# An antibody Fv against ferrous iron transport protein A

The target is ferrous iron transport protein A (FeoA) from Clostridia, possibly a single domain of it. Its binding site joins an extended N-terminal segment, neighbouring strands and short helices, and mixes hydrophobic side chains with acidic ones and exposed backbone. All structures and binding effects described here are computed, and none is measured.

Target sequence: MTDTILPLSQLPNGAAGTIKYLTAQGQVRRHLLDLGLVAGSRIESIRRSPAGDPTAFNIRGAIIALRNEDADQIFITIDKTMEGKNECHR

Starting Fv: VH: EVQLVESGGSVVQPGRALRLSCAASGITGRELYTYWVRQAPGKGLEWLGYIRAASGSTYYADSVKGRFTISRDNSKNTLYLQMNSLRIEDTAVYYCAKFLLKSTGTYTRKVVWGQGTTVTVSS VL: QSVLTQPRSVSGSPGQSVTISCTGTSSDVVGLDLVSWYQQHPGKAPKFMIYDVSNRASGVPDRFSGSKSGNTASLIISGLQAEDEADYYCSSLGSSNRWVFGGGTQLTVL

In silico complex, binder last:
């Protein structure tokens, strides 16, 4: 069983995952990396704004907001222990 | 059941335009992205571009950038491919493919393909 | 342009195992963790088989498996059956937010 990979923008509220890959380029990439969005970093989706954009994320204890445009450029493995924890564990 | 139906394929002359549609029904789960892919007769699959579900951002293969445009109408669950300045080498079967995140028990990915619509560019 | 290289053809007898490789270049290693495999029979749309290296899509028999090592992803088909005769494509995320397909591999079941 391997982890499912999806864009960060589609991480369900309250779910967590691990950064695998950034598709962002140039200054956007540098900015996202400076926020700690590097491969191996753990991230949790806290809450999407009522308008549907941006979403608040917890990255290593810091709360950041990302618009869908930026979050689309980050790929994560979704934490199976968070989603379906009691059903899909092992 | 998620189903995709492409339409709009026809025989056209070089230099003309054509719009393809990809109508989706029965969508369940979270949409990730939708591709346009083509396959020329006797050839492999060629990715043309996609649209990201969350942001609506579009990306294109170099072979079609500037000539093809992807758009969507979320009220009709329909994706469009506007093809301008068609060339003989654009002759192919055109498919759409939709990528979904399913969350029944575990997080899994599902990809649904349409049956394809044929575009023939000939003089 | 990112390139995924597959062998042009492979063959095997019923009951045997075959492996289809999909190799990216170092400049194009931008998501082999995102590699997917598709099966296509003549005249039909592609069928989603494997995603994110080794996850089987719903309804895919467990005789289909995937792996990767370095810049090469592999589709392994064990217990080969006649209906496995098809074209197989790998796909992954290339540079600049663009997806790419490998050139395809024709599997012949002898």
């Amino acid at each position: 069983m391997t982890d499912t990979i999806l864009p960060l923008s589609q991480l369900p509220n309250g779910a967590a995952g691990t950064i695998k890959y950034l598709t962002a380029q140039g200054q956007v990439r540098r900015h996202l990396l400076d926020l700690g969005l590097v491969a191996g970093s753990r991230i949790e989706s806290i809450r999407r704004s009522p308008a549907g954009d941006p979403t608040a994320f917890n990255i290593r204890g810091a709360i950041i907001a990302l618009r869908n445009e930026d979050a689309d450029q980050i790929f994560i493995t979704i934490d199976k222990t968070m989603e379906g924890k009691n059903e899909c564990h092992r | 059941e998620v189903q995709l139906v492409e339409s709009g394929g026809s025989v056209v002359q070089p230099g003309r335009a054509l719009r393809l549609s990809c109508a989706a029904s029965g969508i369940t789960g979270r949409e990730l992205y939708t591709y346009w892919v083509r396959q020329a007769p006797g050839k492999g699959l060629e990715w043309l571009g996609y649209i990201r579900a969350a942001s609506g951002s579009t990306y294109y293969a170099d072979s079609v950038k500037g000539r093809f445009t992807i758009s969507r109408d979320n009220s009709k669950n329909t994706l469009y491919l506007q093809m301008n300045s068609l060339r003989i080498e654009d002759t192919a079967v055109y498919y759409c493919a939709k990528f979904l995140l399913k969350s029944t028990g575990t997080y899994t990915r599902k990809v649904v393909w349409g049956q394809g619509t044929t575009v023939t560019v000939s003089s | 342009q990112s390139v995924l290289t597959q062998p042009r053809s492979v063959s095997g007898s019923p009951g045997q195992s075959v492996t289809i490789s999909c190799t990216g270049t170092s400049s194009d290693v931008v998501g082999l963790d995102l590699v997917s495999w598709y099966q296509q029979h003549p005249g039909k749309a592609p069928k989603f088989m494997i995603y994110d290296v080794s996850n089987r899509a719903s309804g895919v028999p467990d005789r289909f498996s995937g792996s990767k090592s370095g810049n090469t992803a592999s589709l392994i088909i064990s217990g080969l059956q006649a209906e496995d005769e098809a074209d197989y494509y790998c796909s992954s995320l290339g540079s600049s937010n663009r997806w790419v397909f490998g050139g395809g591999t024709q599997l012949t079941v002898l």

Numbering is sequential along each chain and follows no antibody scheme. Binder residues carry the prefix H: (heavy) or L: (light), and unprefixed residues belong to the target. Each design is made from the running best and compared with it.

## CDR-H3 and CDR-H1 along the N-terminal segment

The first design, H:L101W/H:Y107I, is predicted to bind more strongly than the starting Fv. In CDR-H3, H:Leu101 only grazes Thr4, Leu6 and Gln10, whereas the tryptophan lies against Leu6, Gln10 and Pro12 and hydrogen-bonds to Gln10. H:Ile107 keeps the tyrosine's backbone hydrogen bond to Thr4 and its contact with Ile78, but exchanges Pro12 for closer packing with Thr4. A large ring with a hydrogen-bond donor plausibly suits this partly polar surface, although the two effects cannot be separated. Both substitutions are carried forward.

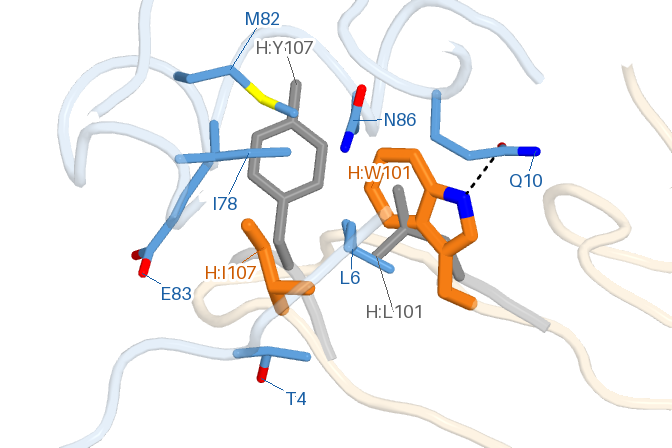
H:L101W/H:Y107I near Thr4, Leu6, Gln10 and Ile78, with old side chains in gray, new ones in orange and target residues in blue. Only one of the repeated predictions is pictured each time, with dashes for its possible hydrogen bonds; the text counts only contacts that most of the models share.

H:L32F is expected to lower affinity and is dropped. The CDR-H1 leucine touches Leu6, Pro7 and Gln10, while phenylalanine loses Pro7. A rigid, flat ring may follow this surface less well than a branched aliphatic chain.

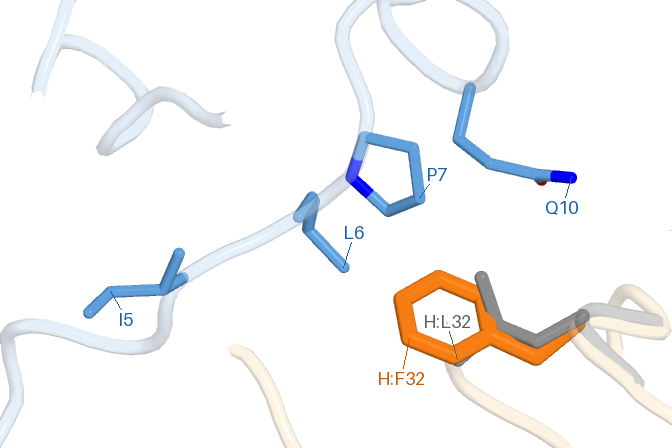
H:L32F beside Leu6, Pro7 and Gln10.

The modelled outcome of H:R109K is a large improvement, and this design becomes the running best. Like the arginine, the CDR-H3 lysine rests against Thr4 and hydrogen-bonds to the Ile5 backbone, so its own contacts do not explain the gain. Elsewhere, H:Arg52 gains a salt bridge and H:Ser55 a backbone hydrogen bond, both with Asp72, and H:Ile107 reaches Leu6. The smaller charged group may let the surrounding loops settle more closely.

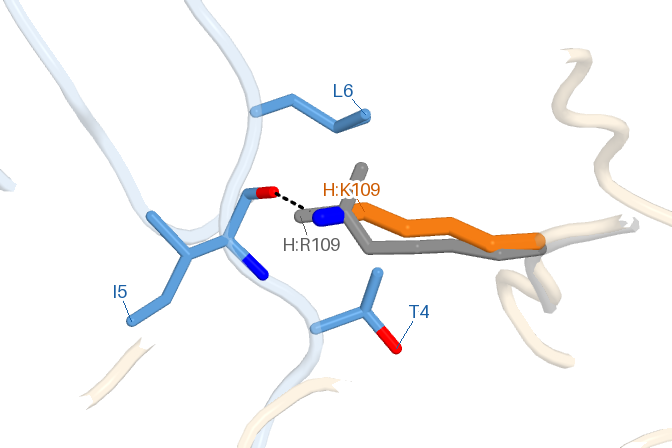
H:R109K alongside Thr4, Ile5 and Leu6.

## CDR-H2 and the light-chain edge

The predicted binding change for H:R52N/H:K109Y is a large decrease, and the pair is discarded. In CDR-H2, H:Arg52 lies against Asp72, forms a salt bridge with it and hydrogen-bonds to its backbone. Asparagine hydrogen-bonds to Ser9, Gln10 and Asp72 but cannot pair charges. H:Tyr109 preserves the lysine's contacts and adds Leu6. The new contacts may be poor compensation for the salt bridge, though either substitution could contribute.

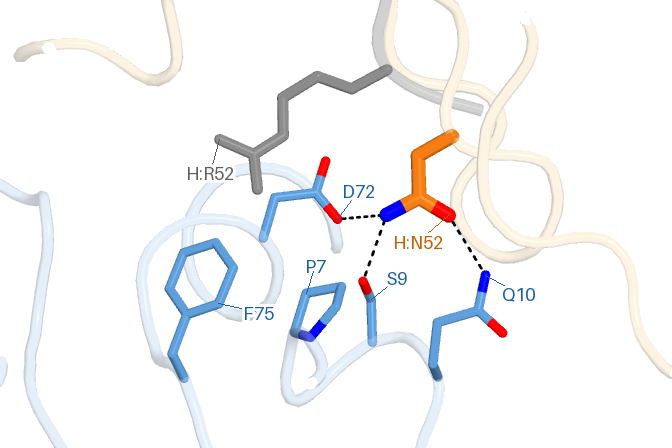
H:R52N among Ser9, Gln10, Asp72 and Phe75.

The L:L32Y/L:S95T design is computed to bind more strongly than the running best and replaces it. L:Leu32 in CDR-L1 has no persistent contact, while tyrosine lies against Tyr21 and Thr23 and makes a backbone hydrogen bond to Tyr21. L:Val30 loses its own contact with Tyr21. In CDR-L3, L:Ser95 brushes Gln25, and threonine makes no lasting contact. The aromatic ring is the likelier source of the gain, but it is not tested alone.

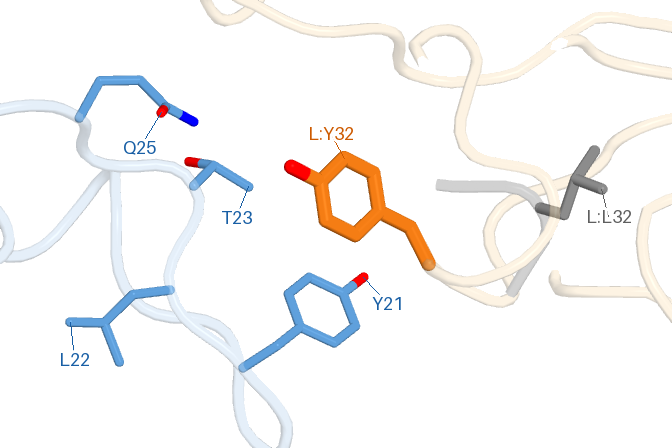
L:L32Y near Tyr21, Thr23 and Gln25, with the old binder laid onto the new pose.

H:R52D is expected to lower affinity sharply and is not kept. Aspartate loses all of the arginine's interactions with Asp72 and brings a negative charge close to it. Nearby, H:Ala54 loses its backbone hydrogen bond to Asn68, and H:Ser55 its contact with Glu69. This single substitution shows that position 52 matters in the models, probably through both charge and reach.

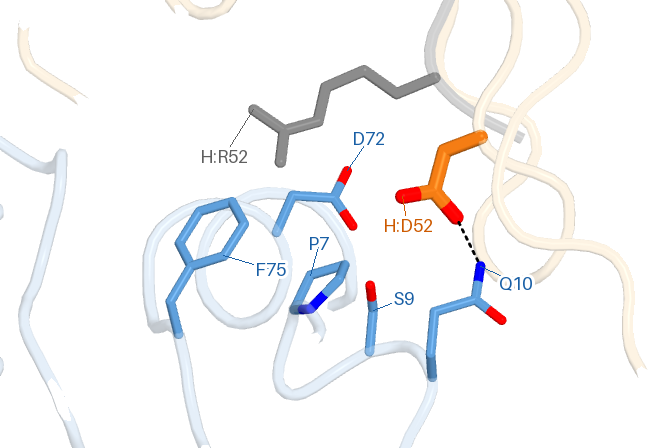
H:R52D near Gln10, Asp72 and Phe75.

For H:R52Y/L:Y51N, the modelled outcome is a large loss, so the running best stands. H:Tyr52 touches Pro7 and Asp72 and keeps the hydrogen bond to the Asp72 backbone, but lacks the salt bridge. The framework residue L:Tyr51 skims Thr4, and asparagine gives up even that. The result fits a preference for charge pairing with Asp72, although the framework change may share responsibility.

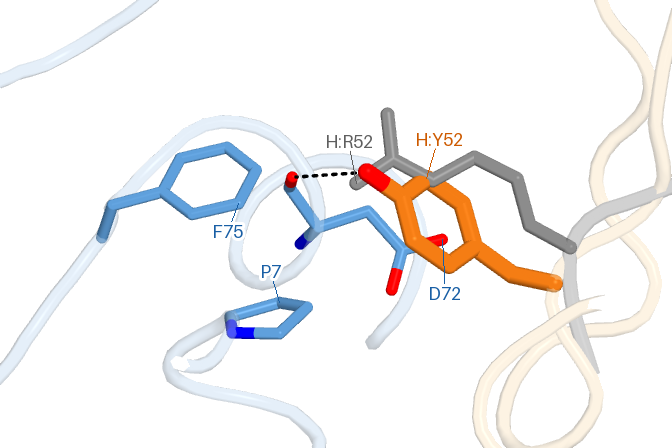
H:R52Y beside Pro7, Asp72 and Phe75.

The predicted binding change for H:G105A/L:N55K is negligible, and neither substitution is adopted. Alanine in CDR-H3 loses the glycine's marginal contact with Glu83. In CDR-L2, lysine retains the asparagine's hydrogen bond to the Thr2 backbone and shifts its packing from Thr2 to Thr4. Either polar side chain appears able to serve at this edge.

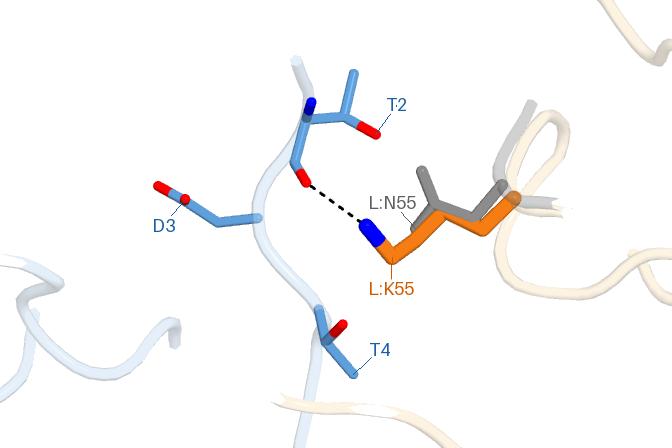
L:N55K near Thr2, Asp3 and Thr4.

The L:L34A/L:Y51D design is predicted to bind much more weakly than the running best and is discarded. L:Leu34 in CDR-L1 covers Ile5 and Phe75, whereas alanine only brushes Ile5 and Tyr21. L:Asp51 loses the tyrosine's faint contact with Thr4. The pose shifts, and hydrogen bonds from H:Glu31 to Gln10 and from H:Arg52 to the Asp72 backbone disappear. Lost hydrophobic cover is a plausible cause, but both designs that replace L:Tyr51 fare badly, so it may also matter.

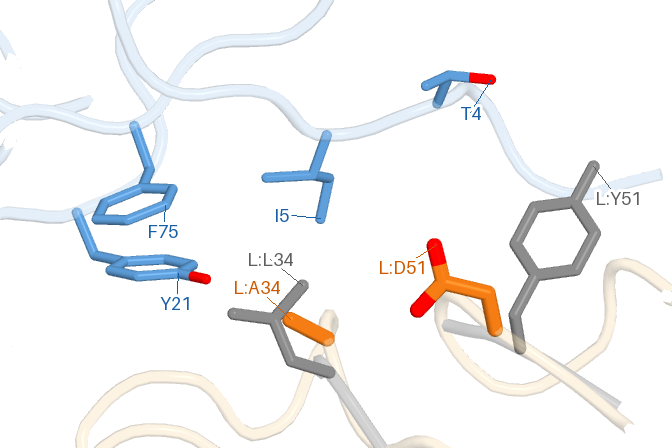
L:L34A/L:Y51D with Thr4, Ile5, Tyr21 and Phe75.

H:S55R is expected to lower affinity and is dropped. The CDR-H2 serine sits against Asn68 and Glu69 and hydrogen-bonds to Asp72. Arginine finds no stable partner despite these acidic neighbours, and H:Ala54 no longer rests against Asn68. The long side chain probably cannot fit where serine does.

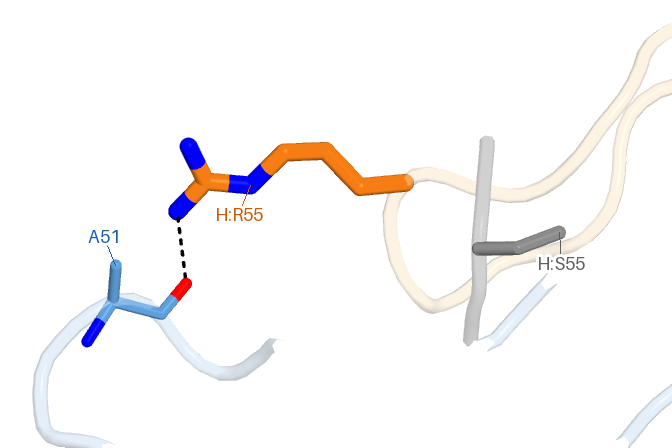
H:S55R and Ala51, with the old binder laid onto the new pose.

## CDR-H1 and the surrounding loops

The modelled outcome of H:L32I is essentially no change, and leucine is retained. Isoleucine keeps Leu6 and Pro7 while losing Gln10, which suggests that a similarly sized aliphatic side chain is sufficient here.

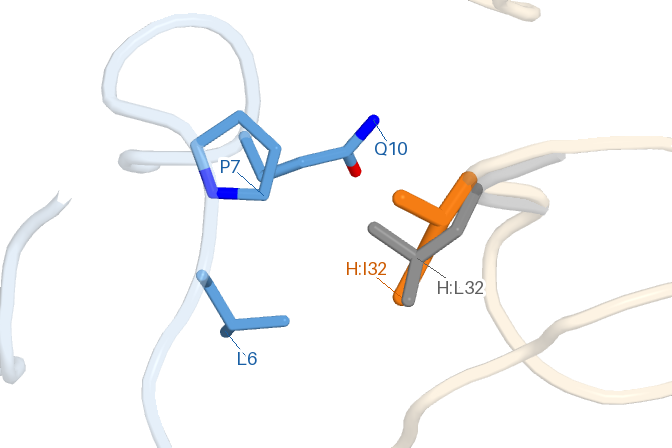
H:L32I beside Leu6, Pro7 and Gln10.

For H:T104S, the computed binding change is negligible, and threonine stays. Neither residue makes lasting contact from this CDR-H3 position, so removing a methyl group has little to disturb.

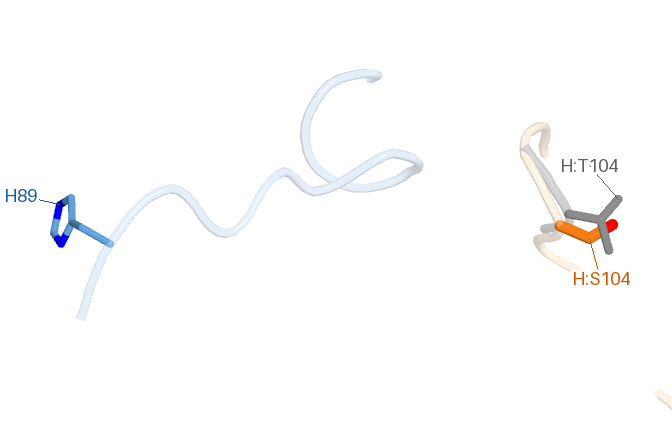
H:T104S with His89.

Predicted binding of H:L32W/H:R52K is weaker than that of the running best, and the pair is not kept. Tryptophan preserves the leucine's contacts with Leu6, Pro7 and Gln10. Lysine still touches Asp72 and hydrogen-bonds to its backbone, but forms no salt bridge. Positive charge alone may not replace arginine's reach and geometry, though aromatic bulk at H:32 could also be costly.

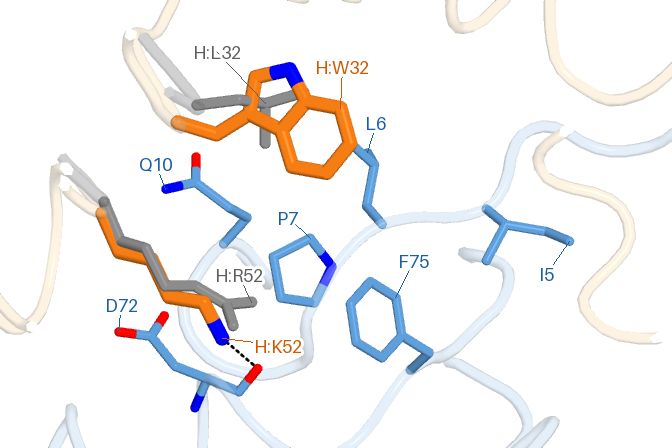
H:L32W/H:R52K with Leu6, Pro7, Gln10 and Asp72.

H:K109P/L:Y32L is expected to lower affinity greatly and is discarded. The complex cannot be modelled reliably, so the new contacts are unknown. Proline cannot donate the lysine's hydrogen bond to the Ile5 backbone and may distort CDR-H3. The other substitution removes the ring that meets Tyr21 and Thr23. Since earlier designs accommodate L:Leu32, proline is the stronger suspect.

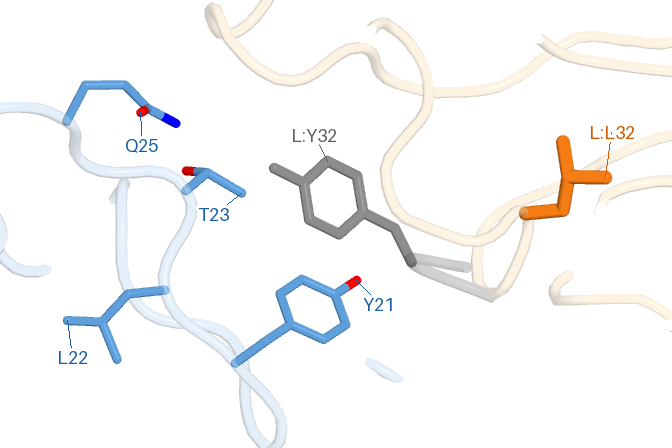
L:Y32L near Tyr21 and Thr23, with the variant laid onto the earlier design's pose.

The modelled outcome of H:G29I is a large loss, so glycine remains. Neither residue holds a contact with the target, leaving the result unexplained by the interface. CDR-H1 may need a backbone shape that glycine permits and a β-branched residue resists.

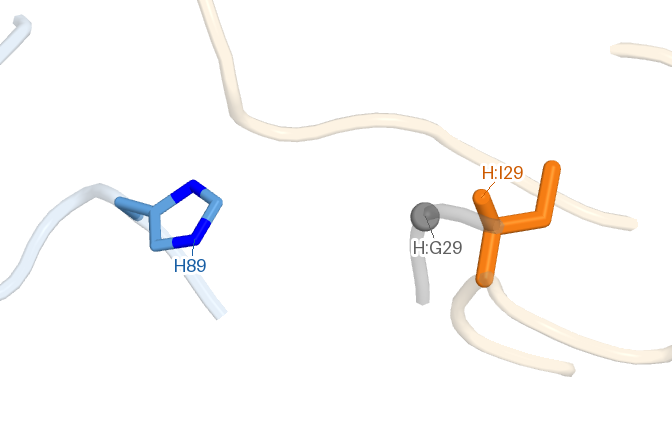
H:G29I with His89.

The predicted binding change for H:W101Y/L:D33M is a decrease, and both substitutions are dropped. H:Tyr101 keeps Leu6 and Gln10, including the hydrogen bond, but loses the tryptophan's contacts with Pro12 and Ile78. In CDR-L1, methionine lies against Ile5 and Tyr21, where aspartate only grazes Ile5. However, L:Tyr32 loses its hydrogen bond to Tyr21 and its contact with Thr23. Either the smaller ring or the disturbed light-chain loop could account for the result.

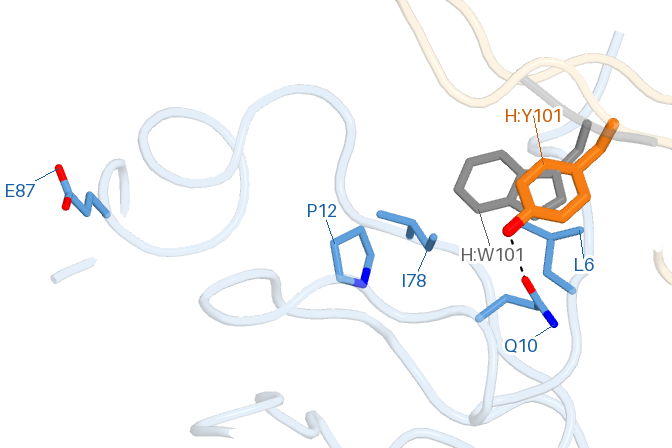
H:W101Y near Leu6, Gln10, Pro12 and Ile78.

The H:L32I/H:S55R design is computed to bind more weakly than the running best and is not adopted. Isoleucine here keeps all of the leucine's contacts. H:Arg55 gives up Asn68, Glu69 and Asp72 for a salt bridge with Asp53, close to the like-charged Arg67. Hydrogen bonds from H:Arg52 to the Asp72 backbone and from H:Ala54 to Asn68 are lost. Given the two single substitutions, arginine is the probable cause.

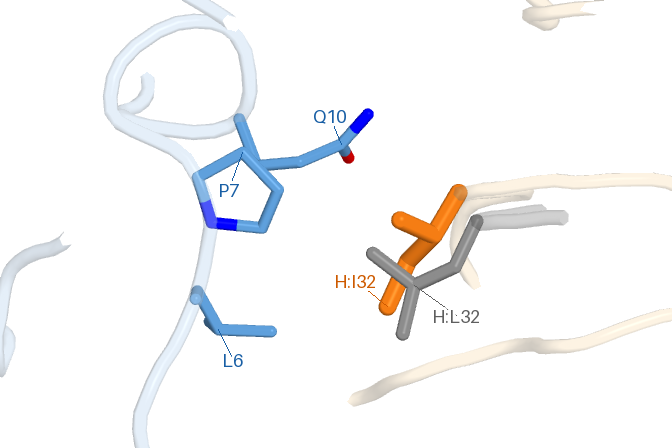
H:L32I, from the design that also carries H:S55R, beside Leu6, Pro7 and Gln10.

## The complete interface

The best design overall carries H:L101W/H:Y107I/H:R109K/L:L32Y/L:S95T. It is predicted to bind far more strongly than the starting Fv, and its interface is modelled with confidence.

Final Fv: VH: EVQLVESGGSVVQPGRALRLSCAASGITGRELYTYWVRQAPGKGLEWLGYIRAASGSTYYADSVKGRFTISRDNSKNTLYLQMNSLRIEDTAVYYCAKFLWKSTGTITKKVVWGQGTTVTVSS VL: QSVLTQPRSVSGSPGQSVTISCTGTSSDVVGYDLVSWYQQHPGKAPKFMIYDVSNRASGVPDRFSGSKSGNTASLIISGLQAEDEADYYCSSLGTSNRWVFGGGTQLTVL

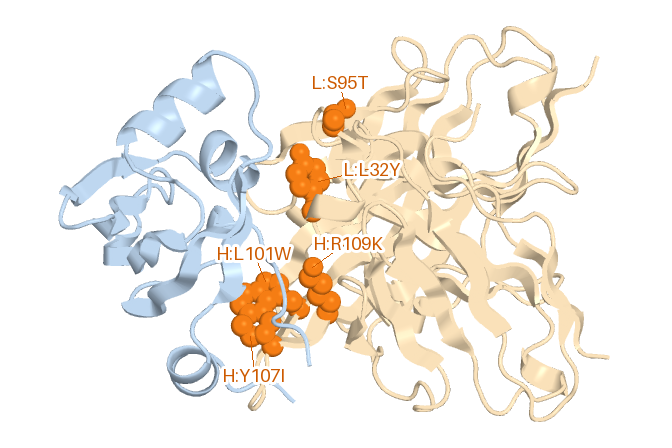
The final complex, with the target in pale blue, the binder in pale orange and side chains that differ from the start as orange spheres.

Along the N-terminal segment, the predictions favor lysine over arginine at H:109, where it meets the Ile5 backbone, and leucine or isoleucine at H:32 against Leu6 and Pro7. They also favor, as a pair, a large aromatic donor at H:101 spanning Leu6, Gln10, Pro12 and Ile78, and isoleucine at H:107. Around Asp72, they favor arginine at H:52 for its salt bridge and a small polar residue at H:55. On the light chain, designs fare best with tyrosine at L:32 against Tyr21 and Thr23, and leucine at L:34 over Ile5 and Phe75, although neither is tested alone.

The predictions disfavor negative charge facing Asp72, arginine at H:55, phenylalanine at H:32 and isoleucine in place of H:Gly29. Proline at H:109 and replacement of L:Tyr51 are also suspect, on the evidence of paired substitutions. H:104, H:105 and L:55 tolerate the changes tried, with no predicted gain.